# Mutating a minibinder against a YbjN domain-containing protein

The target is a YbjN domain-containing protein from Rhodobacterales.

Target sequence: MNINLGIVGAMSAAVLMGTASLAEVTASNASTILDALHEYGYTGTMEKDSDGDPKIASKVSKTDFDVYFYGCTENTNCKSVIFKAGYNLKNGISALKINEWNRNKRFSRAYIDDESDPFLEMDVNLDYDGVGSENFQDTLDWWRVSVENFEDFIDW

Starting binder: GISKEEEAELMAQLRKVFLKYIALMKQGKDPESPQMLEADKAIKTAKEVYLDRPATSEAEAKAVAALVAVQ

Structure prediction before any mutation:
Amino acid sequence: MNINLGIVGAMSAAVLMGTASLAEVTASNASTILDALHEYGYTGTMEKDSDGDPKIASKVSKTDFDVYFYGCTENTNCKSVIFKAGYNLKNGISALKINEWNRNKRFSRAYIDDESDPFLEMDVNLDYDGVGSENFQDTLDWWRVSVENFEDFIDW
Amino acid sequence: GISKEEEAELMAQLRKVFLKYIALMKQGKDPESPQMLEADKAIKTAKEVYLDRPATSEAEAKAVAALVAVQ
Repeated sequence: MNINLGIVGAMSAAVLMGTASLAEVTASNASTILDALHEYGYTGTMEKDSDGDPKIASKVSKTDFDVYFYGCTENTNCKSVIFKAGYNLKNGISALKINEWNRNKRFSRAYIDDESDPFLEMDVNLDYDGVGSENFQDTLDWWRVSVENFEDFIDW
Repeated sequence: GISKEEEAELMAQLRKVFLKYIALMKQGKDPESPQMLEADKAIKTAKEVYLDRPATSEAEAKAVAALVAVQ
């Protein structure tokens, strides 16, 4: 296991099935995304958001996050996802510090809410033919690295 | 910042190591084994360099060396 689950403790990761030509990852079937998370060693629980669209609850390092599905038709056949984490920071964080993150970091964006609590997001377009399995595994690892760096950045 | 040539070398080495890493995971290699832990550390270090703008040439060179060492 894993990855990384912060585990790597530091430590961890799971099995991708290797015959490559099969692995089209799209948002059209949310269980495909859940399976990919599990194969890379993330936890994951399938849920529904307030509109009835799929949502996956997961965790990496010290961060709970959700994968939200967008562009859905009748709560399925979705086109994209957003990985999203929010942090309840006792003293908040300034917009200037959040701007520092956004100026200097790829692969994510950050913002604060009205309580100055920070959020980290990564949008992934999975429309049309989606992406290959190795591409998506790499995206999952970029999310982990971004989260771990954001945790340090905000002193989580 | 790093040059286009430095970035290309970093990403070429990262690709080699990452593809091997996920292949070993598929084969059931123990993720806590020394081989896998060193690969994970090298992958993370390289991604941190690529994640950052601006990274330095020193950081890039260290990341590349770490990736090569685990191949």

All structures, and the effect of every mutation on binding, are inferred from computer predictions rather than measured.

## Round 1: K47N

Predicted binding deteriorates sharply after K47N. In the starting binder, K47 on helix 2 forms salt bridges with target D138 and D141 and packs against D141, W142 and V145. Asparagine is shorter and neutral, so it probably cannot replace these interactions, although the variant yields no reliable pose to inspect. K47 stays.

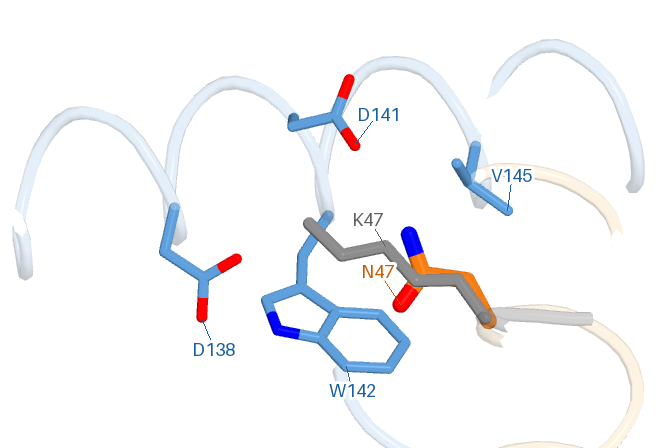
K47N overlaid on the earlier pose, with the old side chain gray, the new one orange, and target D138, D141, W142 and V145 blue. Only one of the repeated predictions is pictured each time, with dashes for its possible hydrogen bonds; the text follows the consensus of the predictions, so the two can differ.

## Round 2: Q35E and P54N

Carrying Q35E and P54N, the binder is predicted to bind far better than the current lead. In the loop after helix 2, P54 only grazes target N104, whereas N54 hydrogen-bonds to it. Position 35, on helix 2, makes no lasting target contact with either residue. The new bond is a plausible explanation, but neither mutation is tested alone. Both are carried forward.

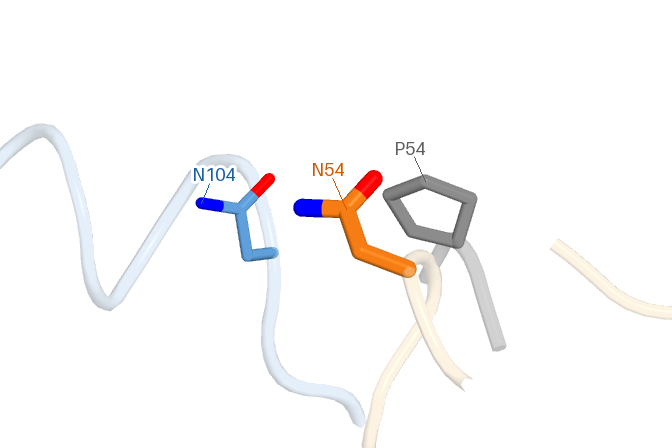
P54N beside target N104.

## Round 3: I22S

With I22S in place, the current lead is expected to remain the better binder. I22, on helix 1, packs against target E134 and Q137. Serine trades this packing for a hydrogen bond to Q137, while binder F18 and M25 lose their hold on target Y40. One polar bond apparently does not make up for the lost nonpolar surface, and I22 is retained.

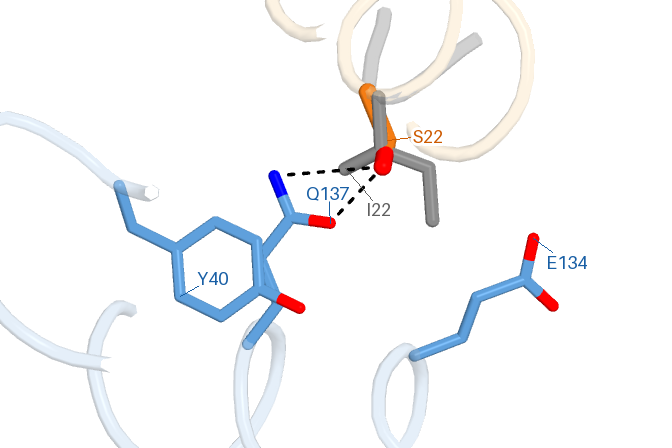
I22S with target Y40, E134 and Q137.

## Round 4: R53K

For R53K, the prediction is that binding is flat. Both loop residues pack against target N104 and R106 and form a backbone-to-backbone hydrogen bond with N104. Lysine avoids the close approach of like charges between binder R53 and target R106, to no evident benefit. The preserved backbone bond and packing may matter more here, and the lead keeps R53.

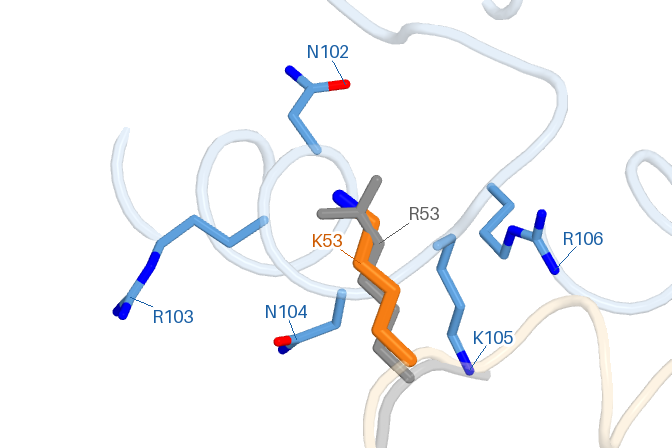
R53K alongside target residues N102 through R106.

## Round 5: L19E

Placed in the current lead, L19E appears unfavorable to predicted binding. L19, on helix 1, packs against target E134, but glutamate finds no steady partner. Binder I22 also shifts from E134 to target Y40, and binder Y50 loses a hydrogen bond to target R106. A carboxylate is probably a poor neighbor for the acidic E134, so L19 stays.

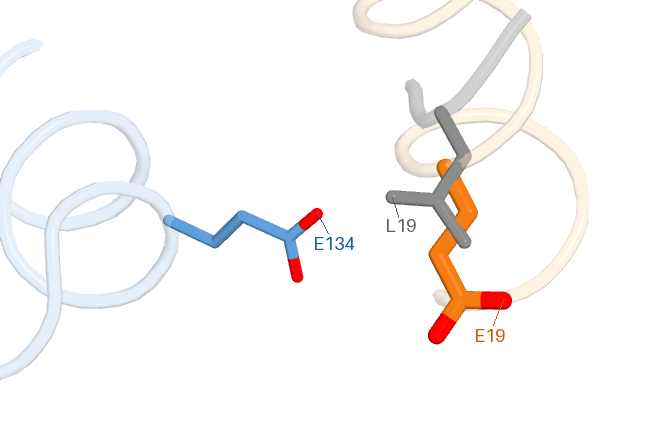
L19E near target E134.

## Round 6: F18L

With F18L introduced, computed affinity falls steeply. The F18 ring on helix 1 lies against target Y40, Q137, D138 and D141, while leucine merely brushes target M1 and D138. Binder I22 and M25 lose their packing too. This suggests that the broad ring seats the whole helix, a role that hydrophobicity alone cannot fill. The mutation is dropped.

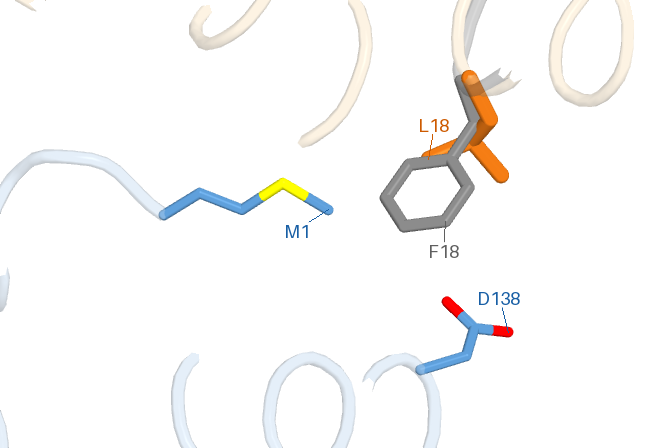
F18L with target M1 and D138, the old binder overlaid on the new pose.

## Round 7: L19K and L51W

Modelled binding deteriorates greatly after L19K and L51W. K19 replaces packing on target E134 with a salt bridge. At the end of helix 2, L51 packs against target K105, R106, F107 and N149 and forms a backbone-to-backbone hydrogen bond with R106. Tryptophan reaches more residues, including target W101 and S146, but loses that bond and the F107 contact.

The bulky ring may displace the backbone, though the effects of the two mutations cannot be separated. Neither is kept.

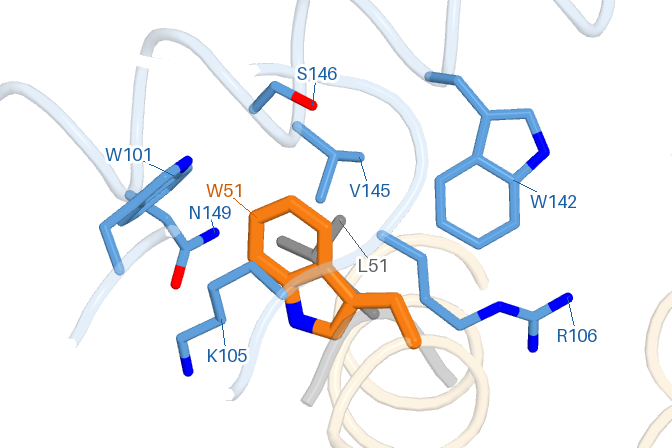
L51W among target W101, K105, R106, W142, V145, S146 and N149.

## Round 8: K26L and K47H

Carrying K26L and K47H, the binder is predicted to bind far worse than the current lead, and its placement is uncertain. K26, on helix 1, has no regular target contact to lose. Histidine at 47 is shorter than lysine and mostly neutral, making it a poor substitute beside target D138 and D141. Round 1 makes K47H the likelier cause, without clearing K26L. Both are discarded.

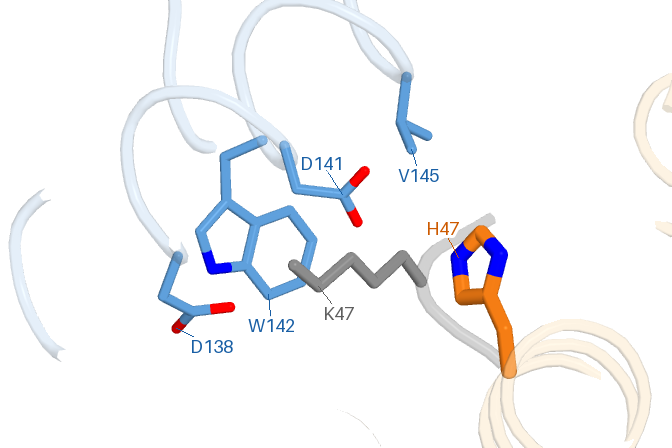
K47H overlaid on the earlier pose, with target D138, D141, W142 and V145.

## Round 9: D40N

With D40N, the variant is expected to match the current lead. Binder D40, on helix 2, forms a salt bridge with target R144 but also sits near the like charge of target D141. Neutral asparagine removes both interactions and only skims R144. The lost attraction and relieved repulsion may roughly cancel. D40 remains in the lead.

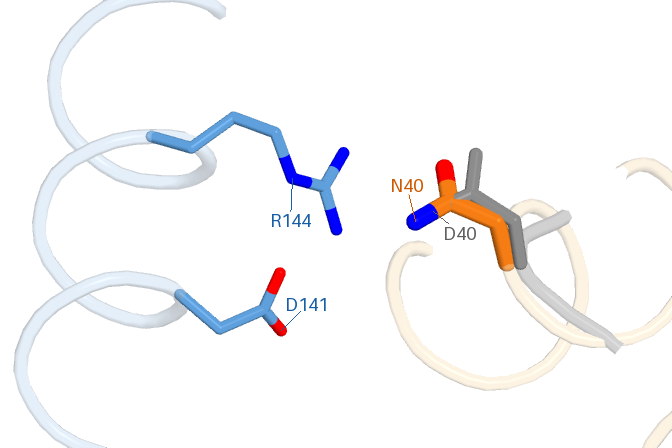
D40N with target D141 and R144.

## Round 10: K47N and E48M

For K47N with E48M, predicted binding is far down, and no dependable pose emerges. Binder E48, on helix 2, has only slight contact with target V145 and N149. Since K47N alone is already very damaging, the result says little about methionine at 48, except that it cannot rescue the loss of lysine. The lead is unchanged.

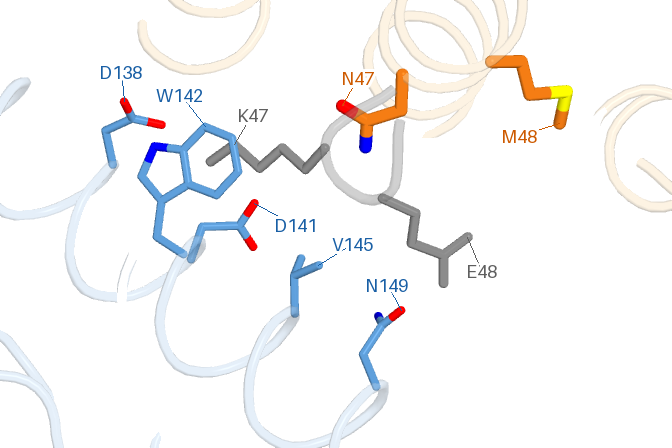
K47N and E48M overlaid on the earlier pose, with target D138, D141, W142, V145 and N149.

## Round 11: M25K

Placed in the current lead, M25K appears favorable to predicted binding. M25, on helix 1, packs against target Y40, and lysine adds a hydrogen bond to that residue's backbone. Its long, flexible chain probably lets the amino group reach a backbone carbonyl while its carbons stay near the tyrosine. M25K joins the lead.

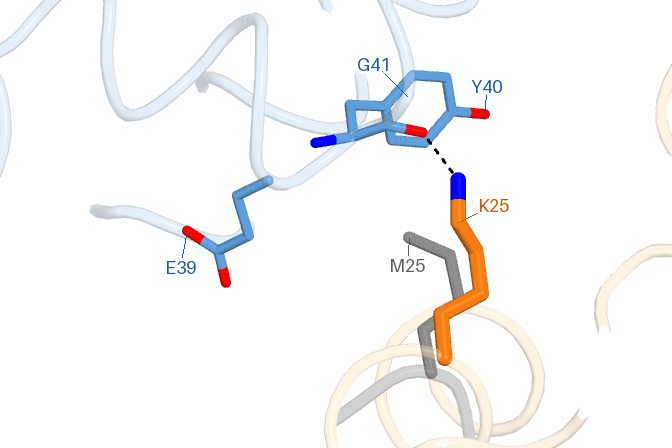
M25K beside target E39, Y40 and G41.

## Round 12: D40Q

With D40Q introduced, computed affinity falls. Like asparagine, glutamine gives up the salt bridge to target R144, escapes the charge of target D141, and makes only glancing contact with R144. Because D40N is tolerated, loss of charge cannot be the whole reason, and the contacts do not explain the difference. D40 is kept.

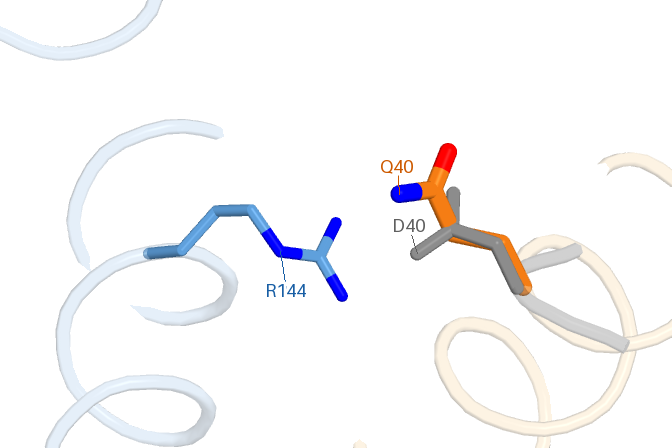
D40Q near target R144.

## Round 13: L51H

Predicted binding deteriorates after L51H. Histidine keeps the backbone bond to target R106 and adds hydrogen bonds to the R106 backbone, S146 and N149. However, it loses leucine's packing on R106, F107 and W142, and binder E7 and D40 lose salt bridges to target R106 and R144. A rigid, polar ring may fit this partly hydrophobic site poorly despite its extra bonds. The lead retains L51.

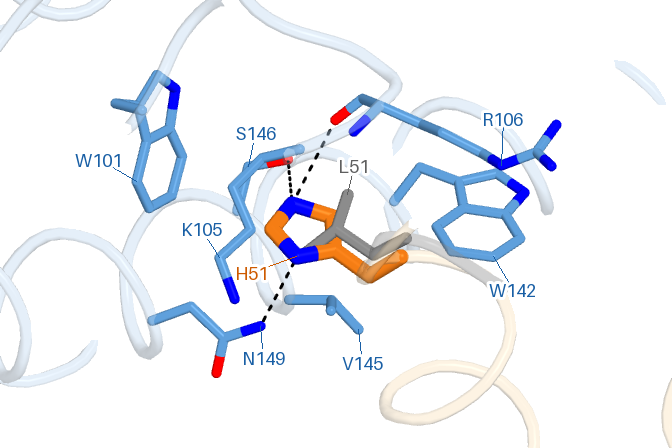
L51H among target W101, K105, R106, W142, V145, S146 and N149.

## Round 14: K25H

Carrying K25H, the binder is predicted to bind worse than the current lead. Histidine loses the hydrogen bond to the backbone of target Y40 and makes only faint contact with E39 and Y40, probably because it lacks lysine's reach. A new salt bridge between binder K26 and target E39 does not appear to compensate. K25 stays.

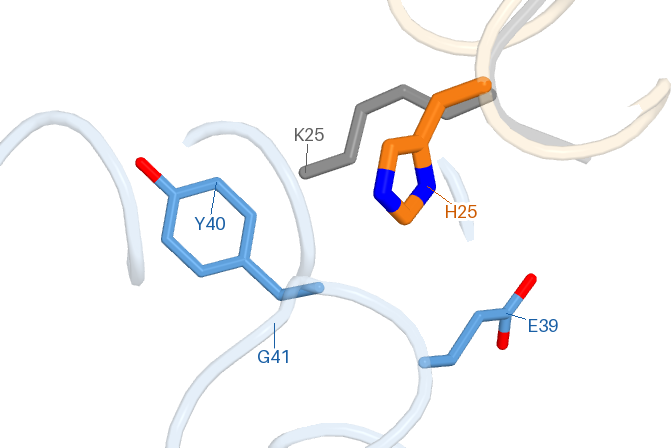
K25H beside target E39, Y40 and G41.

## Round 15: K47E

With K47E in place, the current lead is expected to remain by far the better binder. Glutamate still packs against target D141, W142 and V145, but it puts a negative charge beside D138 and D141, where lysine makes two salt bridges. Together with the asparagine and histidine variants, this points to positive charge as the main requirement at 47. The mutation is dropped.

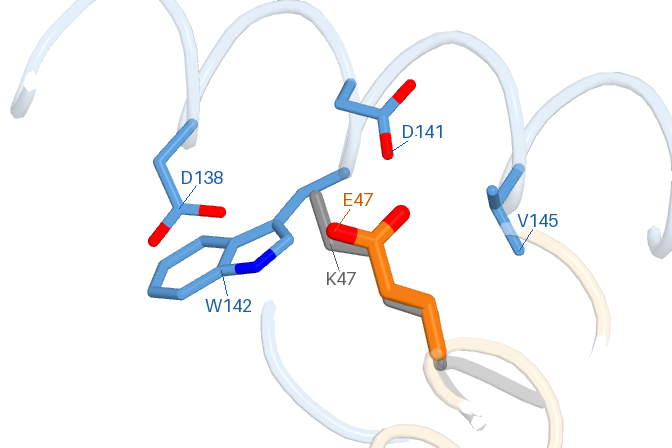
K47E with target D138, D141, W142 and V145.

## Round 16: L51M

For L51M, the prediction is that binding is up. Methionine keeps the backbone bond to target R106 and the packing on K105, R106 and N149, while exchanging F107 and W142 for V145. Binder K44 and E48 gain packing on target E148 and N149, although binder E7 and Y50 each lose a polar contact with R106. A flexible, unbranched, nonpolar chain may let helix 2 settle more closely. L51M is carried forward.

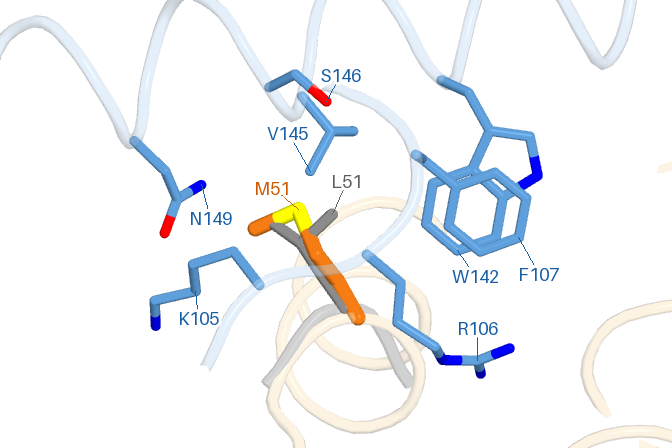
L51M among target K105, R106, F107, W142, V145, S146 and N149.

## Round 17: M51V and D52E

Placed together in the current lead, M51V and D52E appear highly unfavorable to predicted binding, leaving no trustworthy pose. Valine is short and branched, and may not span the site that M51 fills between target K105 and N149. Glutamate keeps the charge of loop residue D52 but could misalign its salt bridge with target K105. Either or both may be responsible, and neither is adopted.

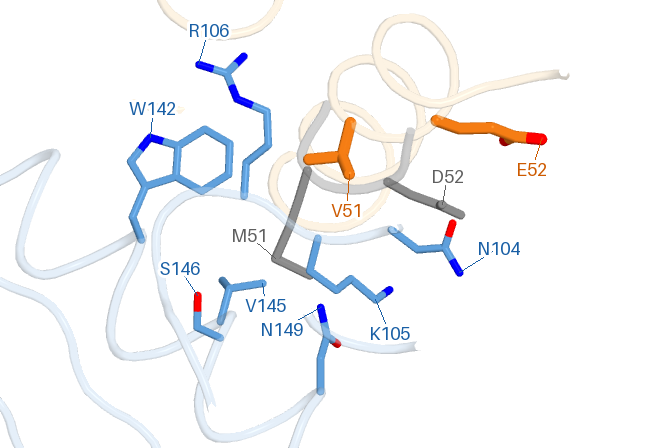
M51V and D52E with target N104, K105, R106, W142, V145, S146 and N149.

## Round 18: D52V

With D52V introduced, computed affinity falls. Valine packs against target K105 but cannot pair with its charge as aspartate does. Elsewhere, binder R53 gains a hydrogen bond to the backbone of target R103, and binder K25 loses packing on target Y40. The missing salt bridge is the simplest explanation, and D52 stays.

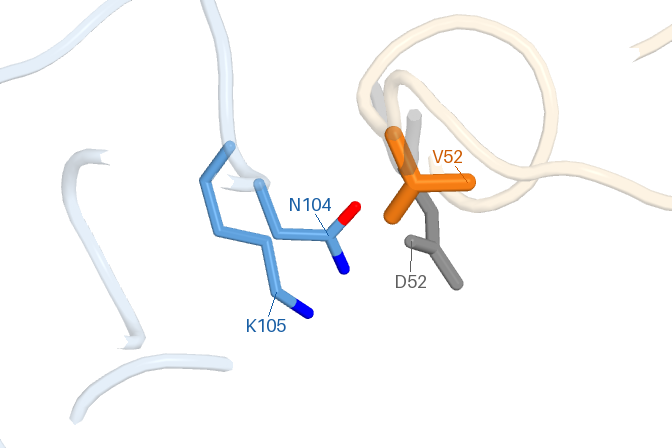
D52V beside target N104 and K105.

## Round 19: K25N and M51T

Modelled binding deteriorates markedly after K25N and M51T. N25 hydrogen-bonds to the backbone of target E39, giving up lysine's bond and packing at Y40. T51 keeps the backbone bond to target R106 and packs on R106, F107 and W142, but no longer touches K105, V145 or N149. Binder D52 also loses its salt bridge to K105. Shortening either side chain could account for the decline, and both mutations are discarded.

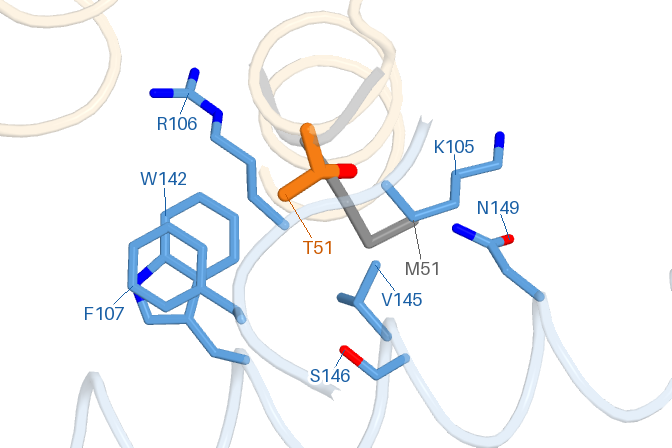
M51T among target K105, R106, F107, W142, V145, S146 and N149.

## The final design

The best design is the lead from round 16, which carries M25K, Q35E, L51M and P54N. It is predicted to bind far better than the starting binder, with a confidently modelled interface.

Final binder: GISKEEEAELMAQLRKVFLKYIALKKQGKDPESPEMLEADKAIKTAKEVYMDRNATSEAEAKAVAALVAVQ

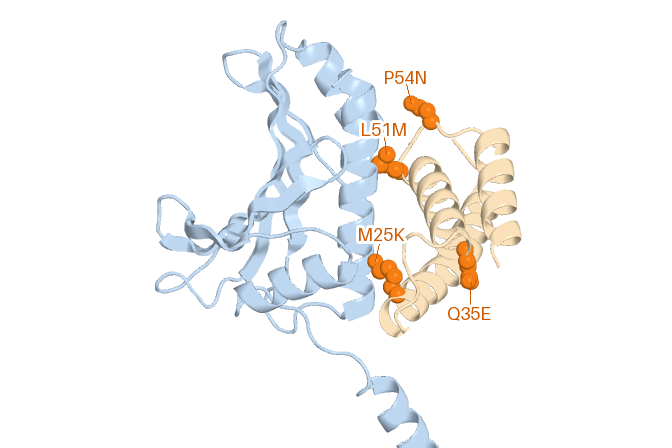
The final complex, with the target pale blue, the binder pale orange, and side chains that differ from the start as orange spheres.

## What this target wants from a binder

The predictions favor two anchors above all: a long, positively charged side chain at binder position 47, paired with target D138 and D141, and a broad aromatic ring at 18, lying against Q137, D138 and D141. Beside that ring, they favor nonpolar residues at 19 and 22 to pack on target E134 and Q137, and lysine at 25 to reach the backbone of target Y40.

Near the target's K105–F107 loop, they favor a flexible, nonpolar residue at binder position 51, with methionine ahead of leucine and the backbone bond to R106 intact. Aspartate at 52 complements target K105. Asparagine at 54 supplies a hydrogen bond to target N104, though its predicted benefit is seen only together with E35. Position 53 accepts arginine or lysine, and position 40 accepts aspartate or asparagine.

The predictions argue against neutral or acidic residues at 47, leucine at 18, glutamate at 19, serine at 22, glutamine at 40, valine at 52, and histidine at 25 or 51. Tryptophan, valine and threonine at 51 also fare badly, but only in combination with other mutations. An added hydrogen bond is a doubtful gain when it costs existing packing, as serine at 22 and histidine at 51 both suggest.